Engineer: Which surface of the target does the binder cover? The target is an Hpt domain-containing protein from Pseudomonadota, possibly just one domain, and the binder is a 63-residue minibinder.

Target: MELLKSSRLDREELLRLSPEDDREALAVVAHKIKGAARIAQASRLIECCDELEDACQQALASQEIARRWAATSQAMLELAQALQQQLTLADQGTVSES

Starting binder: SKIEILEKIFKKFYGSLGYNYYYLVKEARKKGEKLTPELIEKAKKLDDEKIEEAQEEAKKLLN

In silico complex, binder last:
């Protein structure tokens, strides 16, 4: 599933960035993640991405950025788990004989 | 199903889902150039327009 693969890669990119040193990169990655989150209707992830992007642009303290970075990472993990579960349920709903 | 529709929409719009701003900044960093607010805003608008288009198509398929 391409959406799930992309979400996991984006989370890895997010986790490689530092709230202390990579604020511009964090803002653009949060914006990218928000795009996919809007398609998936992942309301909590959308909110996390907005807050992280805003914190980076307003030059908040690194601790404030780190909290939003961690929340965004967790929301992405939850989305990936939800997508995987829906995929599993869709496969179980298919009857096949071999 | 909802998951199949999301995958179809994602595949159709992949590369457009919030990537204009991402690549604009990435290219500027490579060149050592600063971006104007006008260029950043334009890229974000293009991203939003594509996301809205994808959301509308998703709504049609879920109906």

Analyst: A mostly helical face running from target E24 to A40, plus the target's N-terminus and a patch near its Q86. All structures and binding changes here are computed, with no measurement to confirm them.

Engineer: Each variant is compared with the template, the best design so far. What does F10->L in binder helix 1 do?

Analyst: Predicted binding is weaker. The ring rests against target E2, L3 and S6, whereas leucine reaches target L3 and I39, and binder K11 loses target E2. The smaller side chain probably covers the N-terminal patch less well.

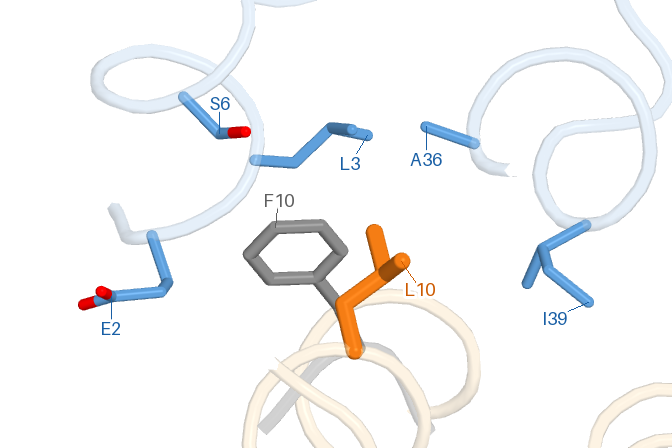
F10->L near target E2, L3, S6 and I39, with the old side chain gray, the new one orange and target residues blue. Throughout, dashed lines are the polar contacts of just the one model drawn; the description keeps to bonds found in a majority of the models.

Engineer: And I3->L, I51->V and Q55->P together?

Analyst: The predicted effect is positive, making this the template. In helix 1, leucine keeps target M1 and Q86 and adds L87. In helix 3, valine keeps target R38 but loses G35, and proline gives up a hydrogen bond to R38's backbone. Extra nonpolar contact may outweigh the losses, but no swap is isolated.

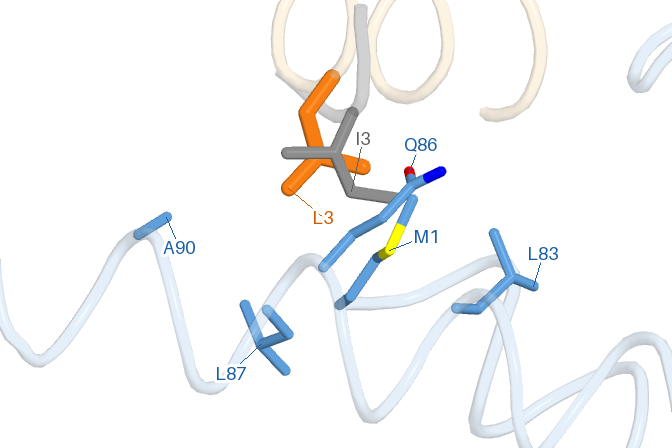
I3->L beside target M1, Q86 and L87.

Engineer: What about F10->V, L17->Q and D48->Q?

Analyst: Predicted binding is far weaker, with no reliable placement of the binder. The swaps remove the ring, put a polar group in the loop over target G35 and A36, and neutralize an acid paired with target R38. Any could matter.

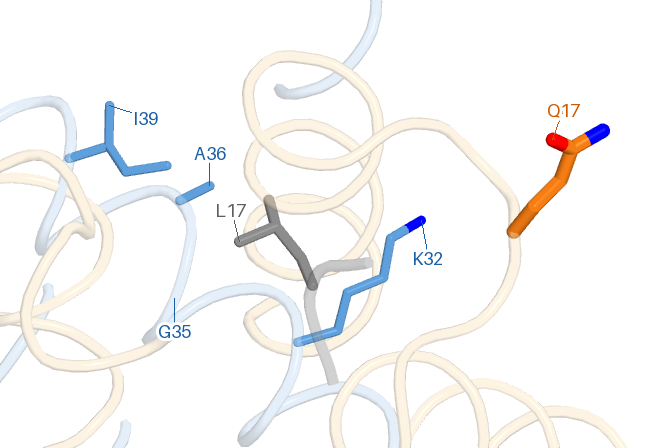
L17->Q, overlaid on the template's pose, near target G35 and A36.

Engineer: How does E7->I in helix 1 fare?

Analyst: It is predicted to bind much more weakly. Glutamate lies against target M1 and E2 and hydrogen-bonds to the backbone of target E2 and L3. Isoleucine's side chain cannot accept those bonds and only grazes target L3 and L87, which likely loosens the hold on the N-terminus.

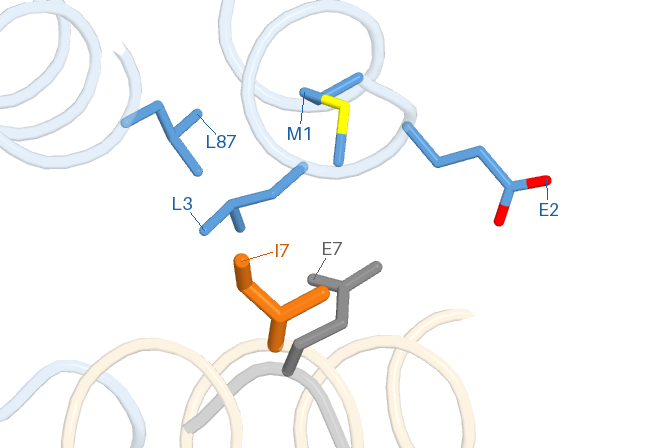
E7->I among target M1, E2, L3 and L87.

Engineer: Suppose we combine I9->V, E41->Y and E52->Y.

Analyst: The predicted effect is strongly negative, and the binding position becomes uncertain. In the template, binder I9 meets target I39, while in helix 3 E41 skims target Q57 and E52 pairs with target R38. Losing that salt bridge is one possible cause.

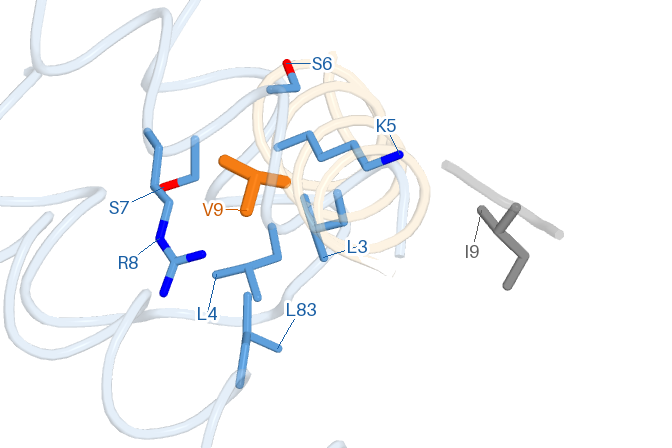
I9->V, superimposed on the template's pose, with target L3, S6 and L83.

Engineer: What happens with L17->V and G18->L in the loop?

Analyst: Binding is predicted to be much weaker, and no trustworthy arrangement emerges. Valine may be too short to cover target G35 and A36. Replacing glycine, which lightly touches target H31 and K32, could also crowd the interface or strain the loop.

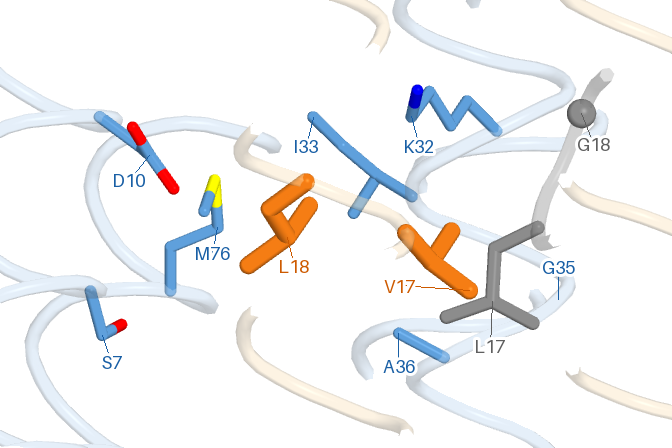
L17->V and G18->L with target K32, G35 and A36.

Engineer: And R29->N, I40->L and E41->A?

Analyst: This variant is predicted to bind far more weakly and lacks a dependable docking position. Binder R29, in helix 2, has no stable target contact in the template, and I40 and E41 merely brush target Q57. The contacts don't explain the drop.

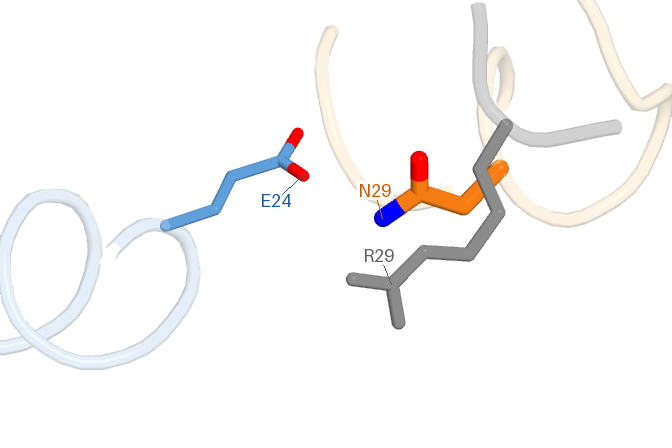
R29->N near target E24.

Engineer: What does Y22->A in helix 2 do?

Analyst: Predicted binding is stronger, and the swap enters the template. Tyrosine leans on target V28, which alanine hardly reaches. The bulky ring may carry a cost there, though the contacts alone don't account for the gain.

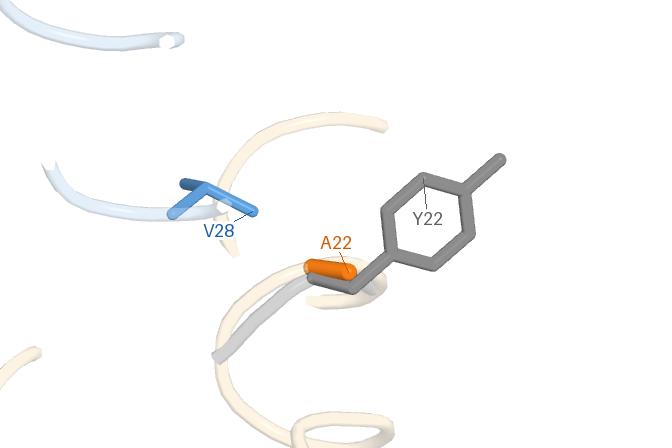
Y22->A beside target V28.

Engineer: How about I9->V with P55->E?

Analyst: The variant is predicted to bind more tightly, so both swaps carry forward. Valine still meets target I39, and glutamate forms a salt bridge with target R38 where proline had no lasting contact. Binder V51 gains target G35 and A54 gains target I39, while binder L6 and F13 lose contacts. Charge pairing and a more regular helix are plausible reasons, though the swaps share the credit.

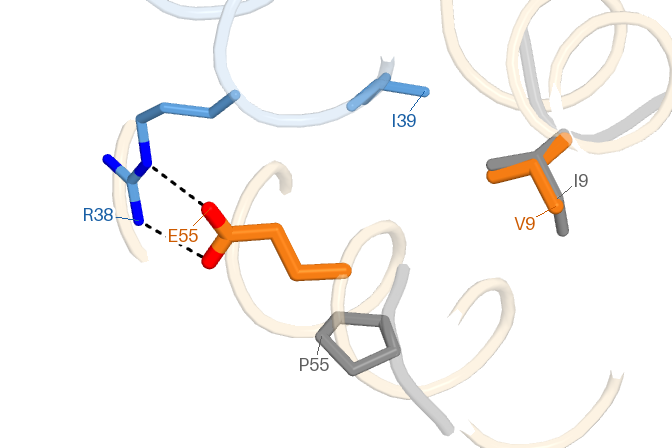
I9->V and P55->E with target R38 and I39.

Engineer: What comes of F13->Y, D47->E and E55->K?

Analyst: The predicted effect is sharply negative. Either ring at binder position 13 only grazes target I39. The longer acid at 47 loses aspartate's hydrogen bond to target H31, although binder D48 picks one up. Lysine replaces the salt bridge with a like charge beside target R38, and helix 2 sheds contacts. Several losses may add up.

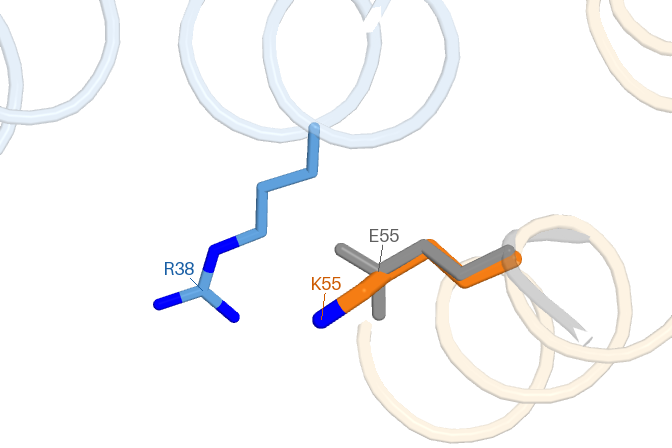
E55->K beside target R38.

Engineer: And L3->E?

Analyst: Predicted binding is about the same, so the template stays. Glutamate keeps target Q86 but loses M1 and L87, while binder F10 gains target A36. Leucine's extra contacts appear dispensable here.

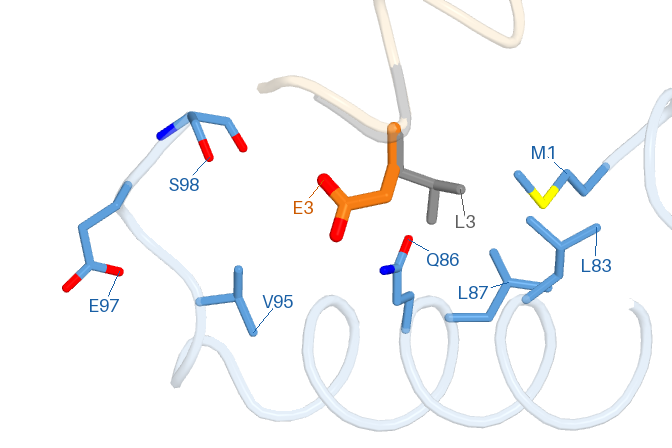
L3->E near target M1, Q86 and L87.

Engineer: What about F10->Y?

Analyst: The predicted effect is essentially neutral, and phenylalanine stays. Tyrosine preserves the contacts with target E2, L3 and S6, adds I39 and hydrogen-bonds to S6. The ring seems to be what counts; the new bond may only repay the hydroxyl's loss of water.

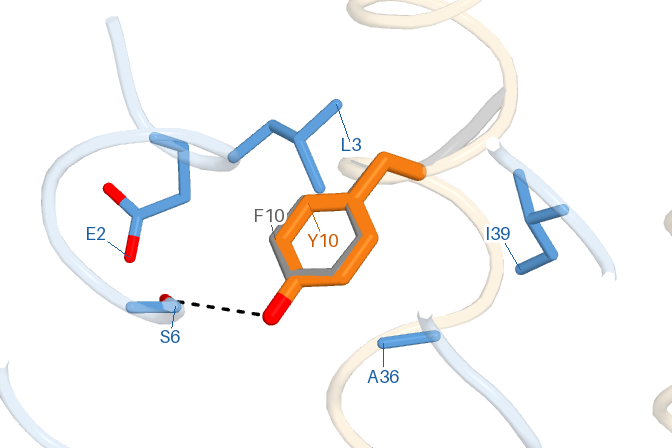
F10->Y among target E2, L3, S6 and I39.

Engineer: How do F10->L and D48->F fare together?

Analyst: Predicted binding is much weaker, and the complex cannot be modelled with confidence. The ring on the target's N-terminal patch goes, as does D48's salt bridge to target R38. F10->L alone is unfavorable in the starting design, so D48->F need not explain it all.

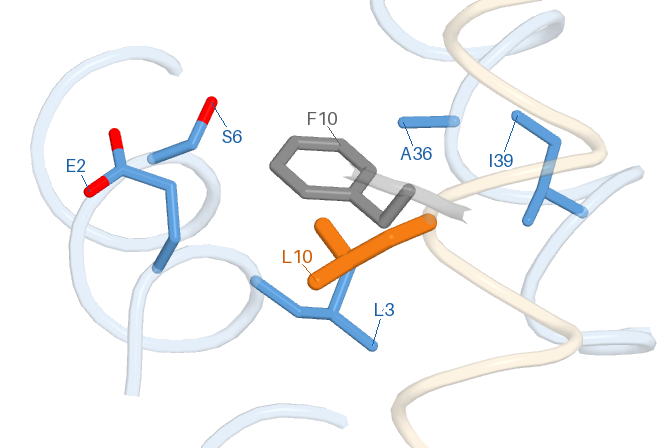
F10->L, laid over the template's pose, near target E2, L3 and S6.

Engineer: And E7->V with L17->W?

Analyst: The pair is predicted to bind far more weakly. Tryptophan keeps target G35 and A36, adds K32 and I39, and hydrogen-bonds to K32's backbone. But valine loses glutamate's backbone bonds, and binder K44 and D47 lose hydrogen bonds to target Q57 and H31, respectively. The resemblance to E7->I points toward position 7, without clearing tryptophan.

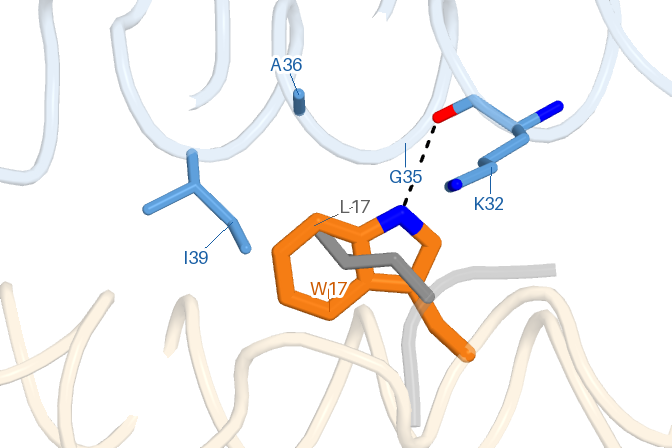
L17->W against target K32, G35, A36 and I39.

Engineer: What does L3->I do?

Analyst: Predicted binding is nearly unchanged, and leucine remains. Isoleucine keeps target M1 and Q86 and loses L87. That suggests the earlier gain from I3->L, I51->V and Q55->P owes little to position 3, though the template has since changed.

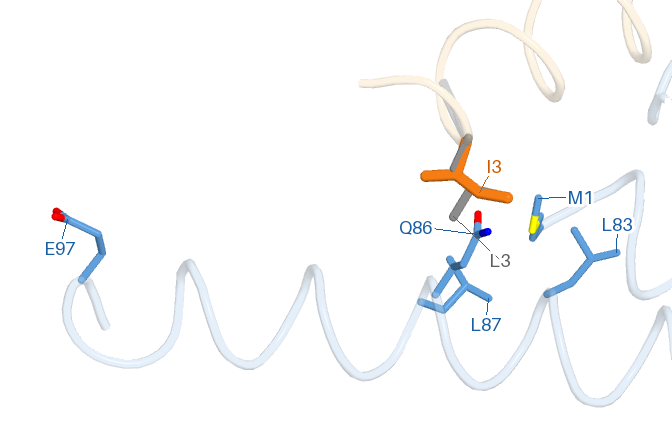
L3->I beside target M1, Q86 and L87.

Engineer: What about K2->R, L3->E and Y21->F?

Analyst: The predicted effect is large and negative. Arginine hydrogen-bonds to target Q41, which lysine only brushes, and glutamate again keeps just target Q86. In helix 2, phenylalanine retains target V28 and H31 but loses A27. Since L3->E alone is neutral, the other swaps or the combination are suspect, but these small contact changes leave the size of the drop unexplained.

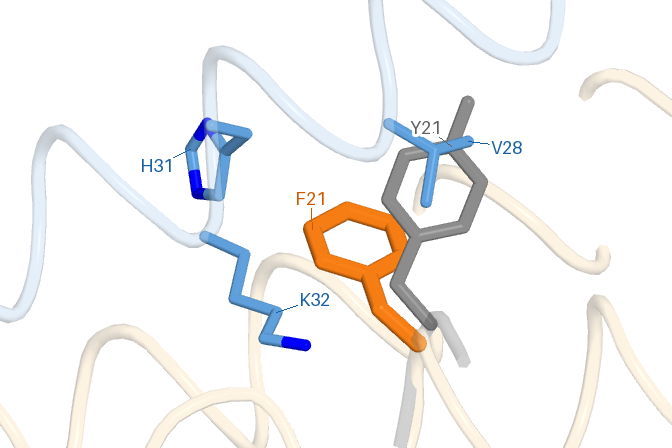
Y21->F, with the old binder laid onto the new pose, near target V28, H31 and K32.

Engineer: Which design comes out best, and what does this target want?

Analyst: The one carrying I3->L, I9->V, Y22->A, I51->V and Q55->E, the last by way of proline. Its predicted binding is far stronger than the start's, with a confidently modelled interface.

Final binder: SKLEILEKVFKKFYGSLGYNYAYLVKEARKKGEKLTPELIEKAKKLDDEKVEEAEEEAKKLLN

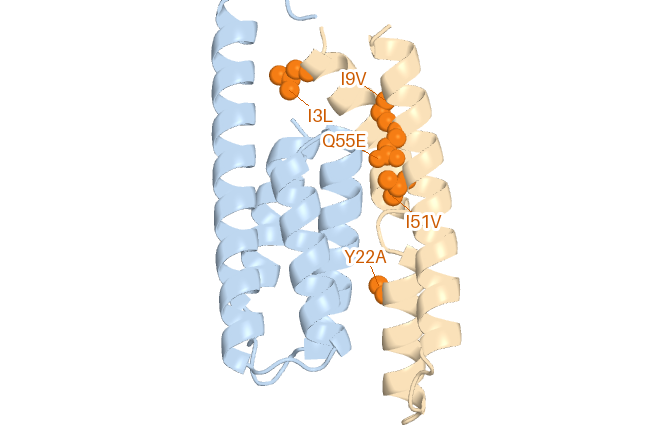
The final complex, with the target pale blue, the binder pale orange and side chains that differ from the start as orange spheres.

The predictions favor glutamate at binder position 7 to hold the target's N-terminal backbone, and phenylalanine or tyrosine at 10 to cover the patch beside it. They prefer alanine to tyrosine at 22, while position 3 tolerates leucine, isoleucine or glutamate.

Evidence from combined swaps is less certain, but favors acids at binder positions 48, 52 and 55 around target R38, aspartate at 47 for target H31, leucine and glycine at 17 and 18 by target G35 and A36, and tyrosine at 21 over target V28. They argue against branched nonpolar side chains at 7, losing the ring at 10 and, more tentatively, positive charge facing target R38.